# Reshaping a helical minibinder against a GCN5 N-acetyltransferase

Our target is a GCN5 N-acetyltransferase from Alphaproteobacteria: MALFPRKREFVVRPLEVADSLVLADMHAEDFARPWSDAEFESLLTQEGVFGFAVSEIGRKPPQLAGFVLARQAADEGEILTILVARNQRRHGLGRQLMDAVLFRMHGDRAAALFLEVDETNAAAIALYRRLGFRQVGGRPDYYRDANGRRTSAIVMRRDLR

Our starting binder has 81 residues: DLSMDEEQARRLFRRLARLVLRRDINVSKAKAASLVRKYARLYLEQRGFSEESIEKIEALIDEFLKEELGAFMEEFRREHR

Predicted structure:
């Protein structure tokens, strides 16, 4: 046994339809209106929909630490959902997932990628700005927290060409 | 440190069986059992269950595959024809 903690390492892989149950259960941990396993399966089988999972390597058994789901239609894309497990945050996993999406869409010659983010999520907004996203709009009262309070979404865009 | 009781394991079994049948409603019972077993292990690993817990849950799923899968497949097909 090492005398010091091992550095934690993570690997990104494409999502598969078999991931639907784990995605639904992780989604339910963080979202007031979670998507079901049937909804994730439906999305993962649609043309233009793709996603990535990030998992810790060197642990047995490996555990899924986060995922992202995206859709590309013609030359534009959108982030459908992105999640990093609460106990895995602050390891750059959101960045790794977004980098995988951006790399895939650049390879597919997409022109732009869009996302919505809660206006109160300063850490996510800062990440997206570092990744080249800019605010292009908003959606008033788009989100609802556990207390029923509403917050707005910021719509962000990144040009890929 | 994660665990799953028999009722939770049955729910997992039924969710996985449903996933398999939605993908191929005409799948043989033998193939469906193989896929459910494969997907159960993948799910449990991805959720962070220990190998000891996975082996216990797999034993329960093997029981459900023997006792319940056939009836589940017939019910599912009747509802989705």
């Amino acid at each position: 046994m090492a005398l010091f903690p091992r550095k934690r390492e993570f690997v990104v892989r494409p999502l598969e339809v078999a991931d639907s149950l784990v995605l639904a259960d992780m989604h339910a941990e963080d979202f007031a209106r979670p998507w079901s396993d049937a909804e994730f399966e439906s999305l993962l089988t649609q043309e233009g929909v793709f996603g990535f999972a990030v998992s810790e390597i060197g642990r047995k058994p490996p555990q899924l630490a986060g995922f992202v789901l995206a859709r590309q239609a013609a030359d534009e894309g959108e982030i459908l959902t992105i999640l990093v497990a609460r106990n895995q945050r602050r390891h750059g996993l959101g960045r790794q997932l977004m980098d995988a999406v951006l790399f895939r869409m650049h390879g597919d010659r997409a022109a732009a990628l869009f996302l919505e983010v809660d206006e109160t999520n300063a850490a996510a907004i800062a990440l997206y700005r570092r990744l080249g996203f800019r605010q292009v709009g908003g959606r008033p009262d788009y989100y609802r927290d556990a207390n029923g309070r509403r917050t707005s979404a910021i719509v962000m865009r990144r040009d890929l060409r | 440190d994660l665990s799953m009781d028999e009722e939770q394991a049955r729910r997992l079994f039924r969710r996985l069986a449903r996933l398999v049948l939605r993908r191929d409603i005409n799948v043989s019972k033998a193939k469906a059992a193989s896929l459910v077993r494969k997907y159960a292990r993948l799910y449990l690993e991805q959720r962070g269950f220990s190998e000891e817990s996975i082996e216990k849950i797999e034993a329960l799923i093997d029981e459900f595959l023997k006792e319940e899968l056939g009836a589940f497949m017939e019910e599912f097909r009747r509802e989705h024809r």

The site lies largely on target helices, where nonpolar Val17, Ala18, Leu21, Val22 and Ala38 sit among acidic Asp19, Asp25, Glu29, Asp37 and Glu41. Beside them runs a target loop, from Pro61 to Leu64. The binder meets this surface with its first two helices.

Every structure and binding effect here is predicted by computation, and none is measured. We compare each candidate with the template, meaning the best design so far. Residues belong to the binder unless I call them the target's.

## Tyr39Ile

We begin in the second helix with Tyr39Ile, and predicted affinity falls sharply. The tyrosine rests against target Ala18, while the isoleucine candidate cannot be placed reliably on the target. An alanine protrudes very little, so reaching it may take a long side chain with a broad ring.

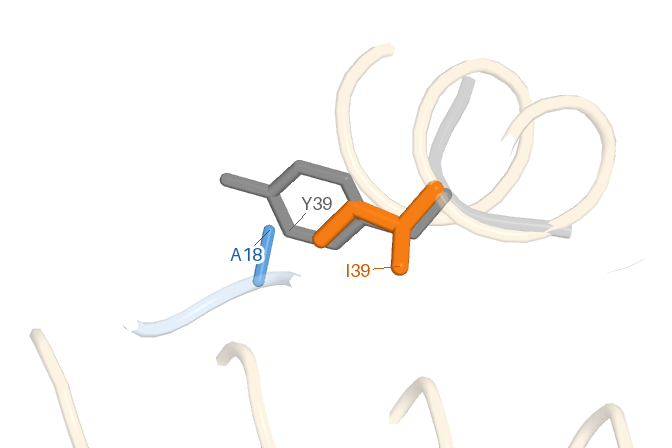
Tyr39Ile beside target Ala18, with the old side chain gray, the new one orange and the target's residues blue. Dashes in these pictures mark polar contacts in a single prediction; the description keeps to bonds found in a majority of the models.

## Ala30Glu

Ala30Glu, in the same helix, leaves predicted binding essentially unchanged. Neither side chain keeps a steady hold on the target, which probably explains why the added charge matters so little. Elsewhere, Leu19 loses touch with target Leu21. We keep the alanine.

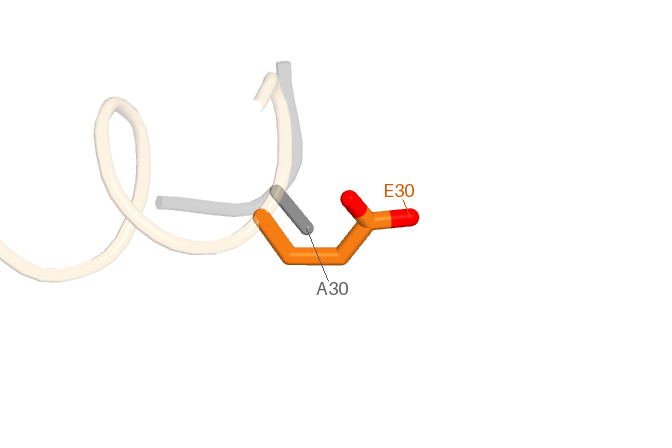
Ala30Glu, with no target residue near enough to be drawn.

## Leu16Glu

Over on the first helix, Leu16Glu is predicted to be harmful. The leucine makes a hydrophobic contact with target Leu21, and with glutamate the binding arrangement becomes uncertain. A carboxylate is probably a poor partner for a leucine, especially on an already acidic surface.

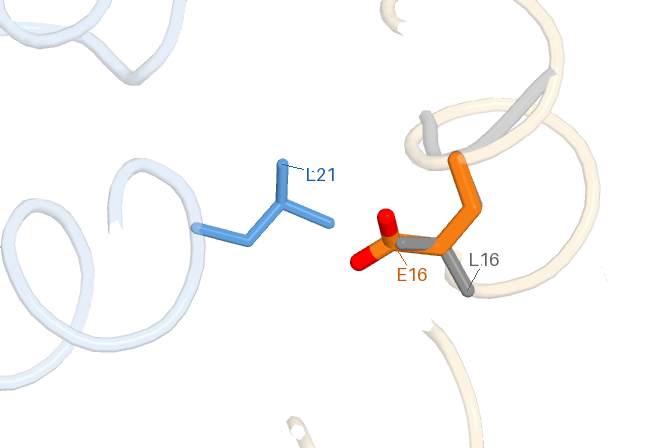
Leu16Glu near target Leu21, with the variant laid onto the earlier design's pose.

## Leu16Phe

Leu16Phe is expected to make a much weaker binder. Again the contact with target Leu21 gives way to a complex that cannot be modelled with confidence. Phenylalanine is hydrophobic too, so I infer that shape matters here as well.

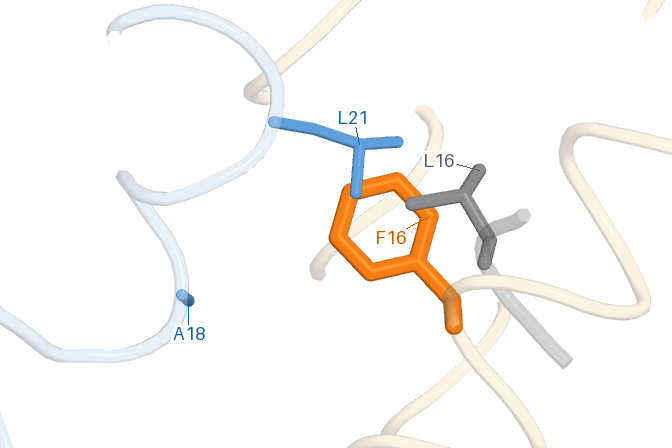
Leu16Phe with target Ala18 and Leu21.

## Arg23His

With Arg23His, predicted binding is reduced. The arginine, in the first helix, lies against target Val17 and Glu41. Histidine keeps those contacts and adds a hydrogen bond to that glutamate, so the contacts alone do not explain the loss.

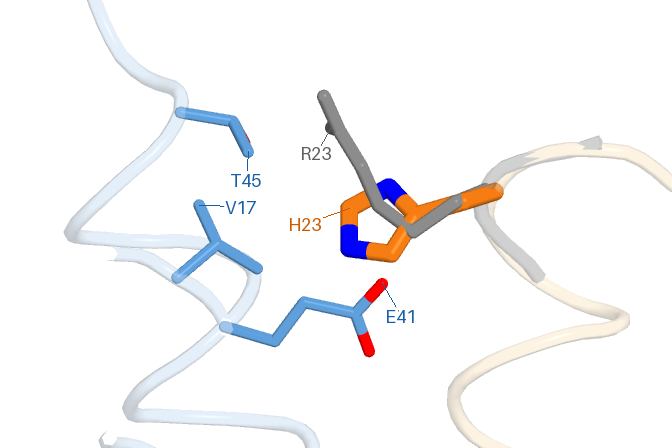
Arg23His with target Val17, Glu41 and Thr45.

## Arg23Gln

With Arg23Gln, predicted affinity rises. Glutamine stays against target Val17 and trades arginine's packing on target Glu41 for a hydrogen bond. Meanwhile, Leu19 lets go of target Leu21, and Arg22 of target Ala38.

Histidine also makes the hydrogen bond, so that cannot be the whole explanation. Perhaps a slim, flexible amide makes it with less strain than a ring. This candidate becomes the template.

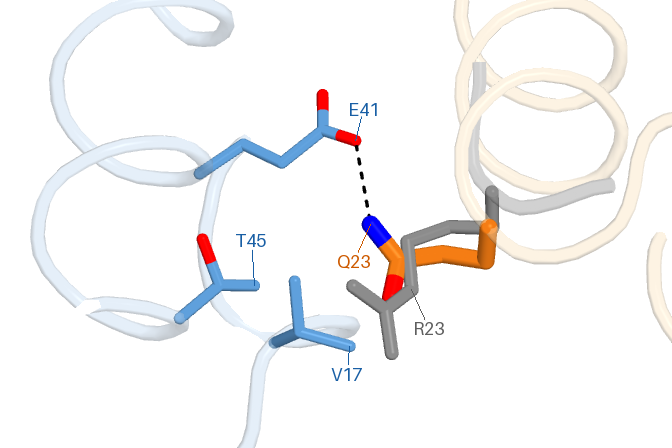
Arg23Gln with target Val17, Glu41 and Thr45.

## Glu45Arg

Reversing a charge in the second helix with Glu45Arg is predicted to be harmless, though it brings no clear gain. Both side chains lean on target Pro61. Proline has no charge to pair with, so their carbon stems probably serve equally well. Glutamate stays.

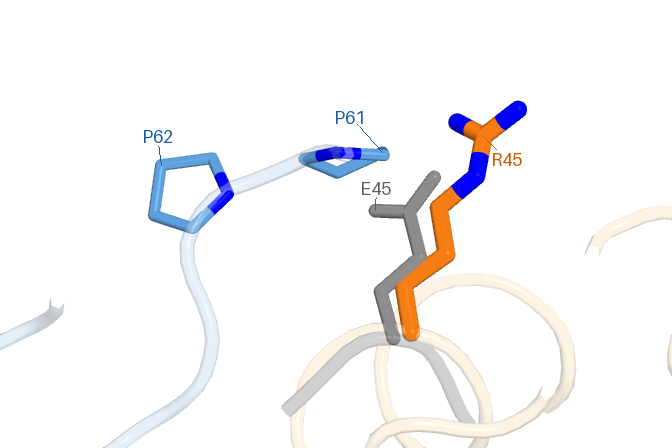
Glu45Arg beside target Pro61 and Pro62.

## Glu45Leu and Phe49Val

Together, Glu45Leu and Phe49Val give a predicted loss. Leu45 maintains the contact with target Pro61. Phe49, in the loop after the second helix, only grazes that proline, and valine makes no lasting contact. Arg47 gains a salt bridge to target Asp25, evidently without compensating. We cannot tell which swap is responsible.

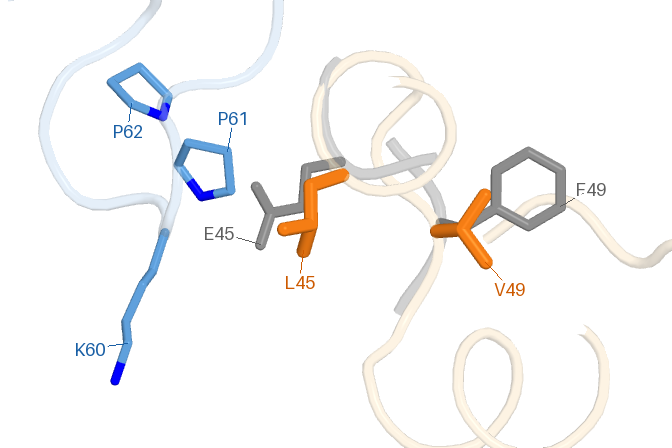
Glu45Leu and Phe49Val with target Lys60, Pro61 and Pro62.

## Leu19Arg

Back on the first helix, Leu19Arg brings a large predicted loss. The template's leucine lies against target Glu41, which might seem to invite a positive charge, yet the arginine candidate has no dependable placement. This position also borders the target's nonpolar residues, where a charged group may be costly to bury.

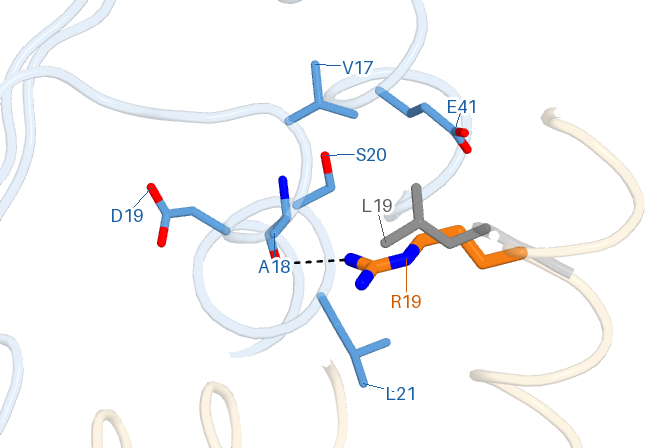
Leu19Arg among target Val17, Ala18, Asp19, Ser20, Leu21 and Glu41.

## Leu19Lys

For Leu19Lys, predicted binding is greatly reduced. In place of leucine's packing, lysine forms salt bridges with target Asp37 and Glu41 and a hydrogen bond with target Ser20. Arg22 gains target Asp37 and Ala38, and Leu42 reaches target Ala18.

But Arg15 loses its salt bridge to target Asp37, Gln23 leaves target Val17, and Gln46 loses its hydrogen bond to target Asp19. The new charge pairs appear to come at the expense of the surrounding interface.

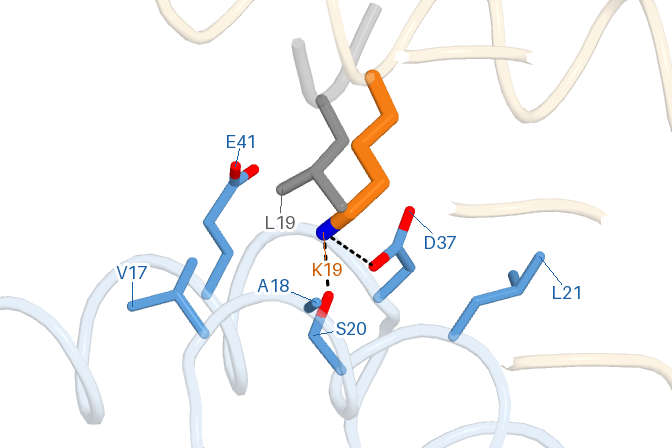
Leu19Lys among target Val17, Ala18, Ser20, Leu21, Asp37 and Glu41.

## Leu19Met

Leu19Met is expected to be a weaker binder than the template. Methionine shifts from target Glu41 toward target Ala18 and Leu21, while Arg22 regains target Ala38 and Gln23 settles against target Glu41. These contacts offer no obvious reason for a loss, though methionine's flexible chain may be costly to hold still.

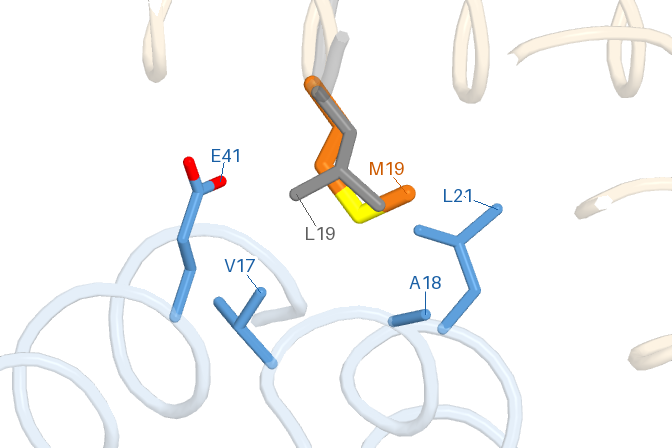
Leu19Met with target Val17, Ala18, Leu21 and Glu41.

## Leu16Phe and Gly48Phe

Combine Leu16Phe with Gly48Phe, and predicted affinity falls steeply. In the template, Leu16 meets target Leu21, and the loop residue Gly48 skims target Pro61 and Gln63. The candidate has no trustworthy bound arrangement. Leu16Phe alone already gives a large predicted loss, so we learn little about position 48.

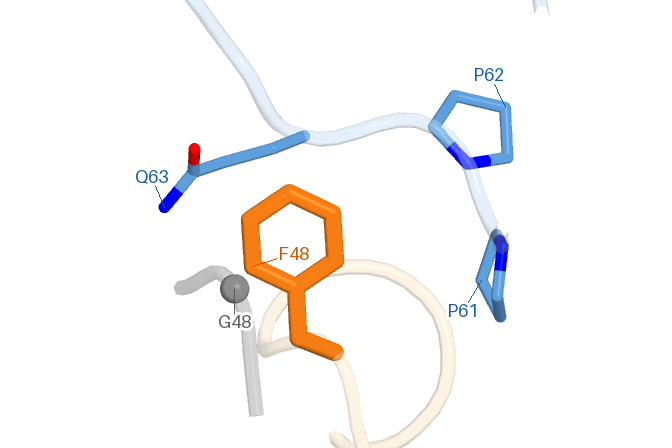
Gly48Phe beside target Pro61, Pro62 and Gln63.

## Arg15Lys and Leu16Val

The pair Arg15Lys and Leu16Val is predicted to be harmful. Arg15 lies along target Leu21 and forms salt bridges to target Asp25 and Asp37. Lysine loses those bridges and only brushes target Leu21 and Asp37, while Val16 hardly reaches that leucine. Arg47 picks up a salt bridge to target Asp25.

Both swaps preserve chemical character but shorten the reach, and either could account for the loss.

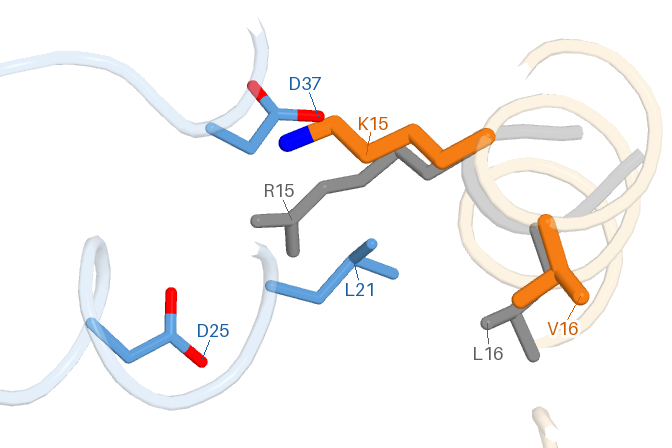
Arg15Lys and Leu16Val with target Leu21, Asp25 and Asp37.

## Arg22His and Tyr39Leu

Arg22His with Tyr39Leu, one swap on each helix, is expected to bind far more weakly. The template has a salt bridge from Arg22 to target Glu41, and Tyr39 against target Ala18. The candidate's position on the target is unresolved. A mostly neutral histidine and a shorter leucine could each remove support, and we cannot separate their effects.

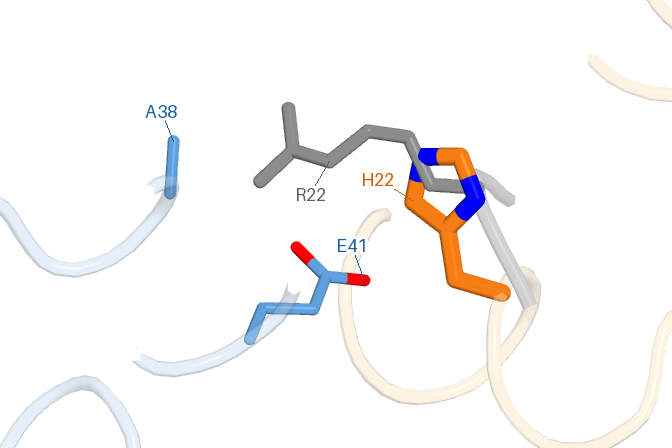
Arg22His with target Ala38 and Glu41.

## Leu19Phe

With Leu19Phe, predicted binding is improved. Where leucine meets only target Glu41, the ring keeps that contact and spreads across target Val17, Ala18 and Leu21. Arg15 adds a hydrogen bond to the backbone of target Leu21, although Gln23 loses target Val17.

A broad, rigid ring seems to cover this patch in a way that flexible methionine and the charged side chains cannot. Phe19 joins Gln23 in the template.

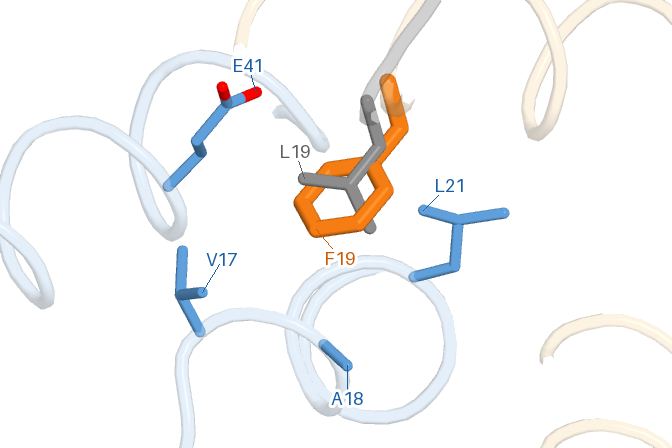
Leu19Phe with target Val17, Ala18, Leu21 and Glu41.

## Lys29Leu

Predicted affinity falls with Lys29Leu, in the second helix. Neither side chain engages the target steadily, yet Phe19 loses its contact with target Leu21. The effect may be indirect, through the binder's own shape or charge, but the cause is unclear.

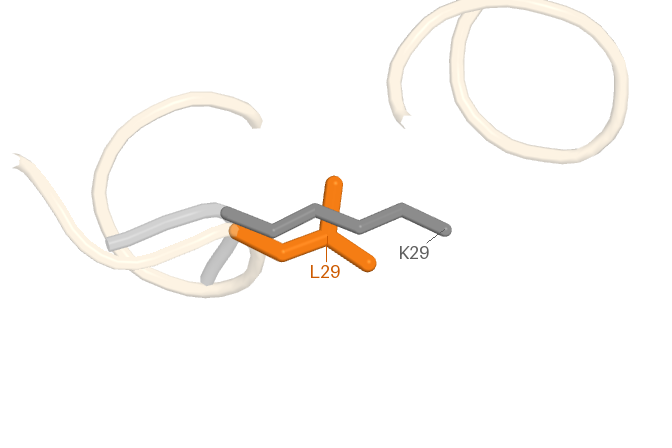
Lys29Leu, with no target residue close enough to appear.

## Gln46Leu and Ser50Glu

Gln46Leu and Ser50Glu together yield a predicted gain. Position 46, in the second helix, gives up its hydrogen bond to target Asp19. Leucine keeps the contact with target Val22 and the backbone-to-backbone hydrogen bond with target Leu64, and now also nestles against that leucine. In the following loop, Glu50 lightly touches target Pro61, where serine has no steady contact.

Better hydrophobic packing is a plausible reason, but neither swap is tested alone. Both enter the template.

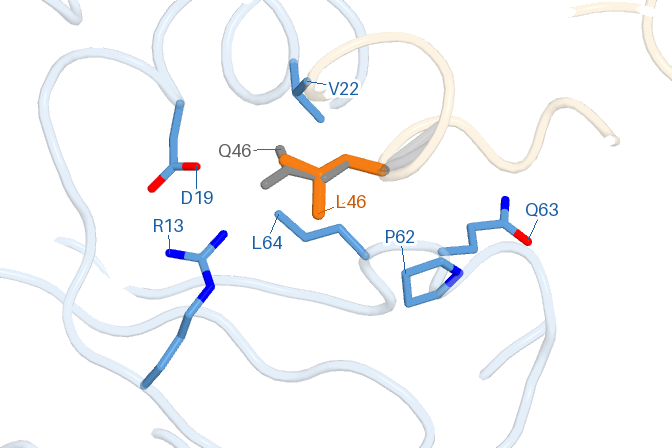
Gln46Leu among target Arg13, Asp19, Val22, Pro62, Gln63 and Leu64.

## Leu16Met

Leu16Met produces a large predicted loss. Methionine still meets target Leu21, but neighboring Arg15 loses its hydrogen bond to that residue's backbone. This is a small visible change for so large an effect. Given the other swaps here, I suspect leucine's particular branched shape helps seat the first helix.

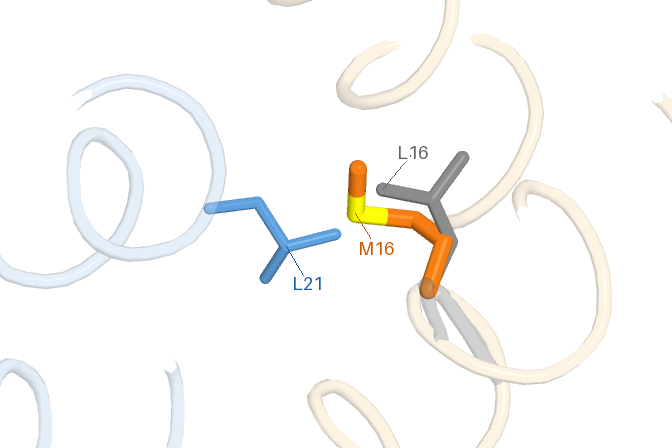
Leu16Met beside target Leu21.

## The resulting design

The best design overall carries Leu19Phe, Arg23Gln, Gln46Leu and Ser50Glu: DLSMDEEQARRLFRRLARFVLRQDINVSKAKAASLVRKYARLYLELRGFEEESIEKIEALIDEFLKEELGAFMEEFRREHR

It is expected to be a much stronger binder than the starting design, and its interface is modelled with confidence.

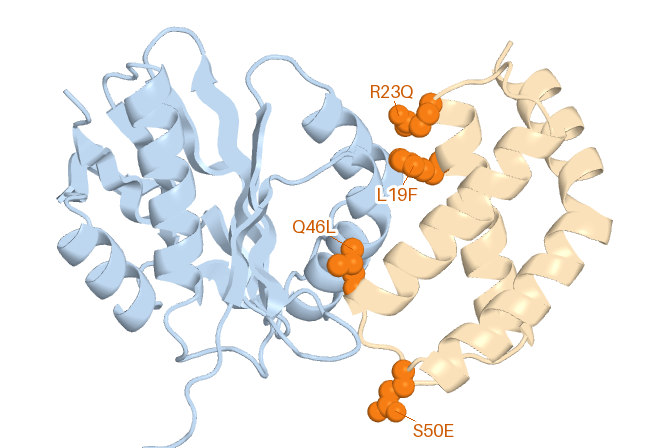
The whole final complex, with the target pale blue, the binder pale orange and the side chains that differ from the start as orange spheres.

## What this target wants

The predictions favor well-fitted nonpolar side chains with polar partners around them. On the first helix, that means leucine at 16 against target Leu21, and phenylalanine at 19 across target Val17, Ala18, Leu21 and Glu41. Glutamine is preferred at 23, hydrogen bonding to target Glu41. Arg15 pairs with target Asp25 and Asp37, and Arg22 with target Glu41. Both look worth keeping, though each is replaced only alongside another swap.

On the second helix, the predictions favor tyrosine at 39 against target Ala18, and leucine at 46 against target Val22 and Leu64, accompanied by Glu50. Tyr43 hydrogen bonds to target Asp25 and Arg47 pairs with target Glu29, but neither is tested by a swap. Position 45 accepts either charge, and position 30 tolerates glutamate.

The predictions argue against replacing Leu16, even with another hydrophobic residue, and against shortening Tyr39 to an aliphatic side chain. They also disfavor histidine at 23, leucine at 29 and methionine at 19. And however inviting the target's nearby acids look, they weigh heavily against a positive charge at 19.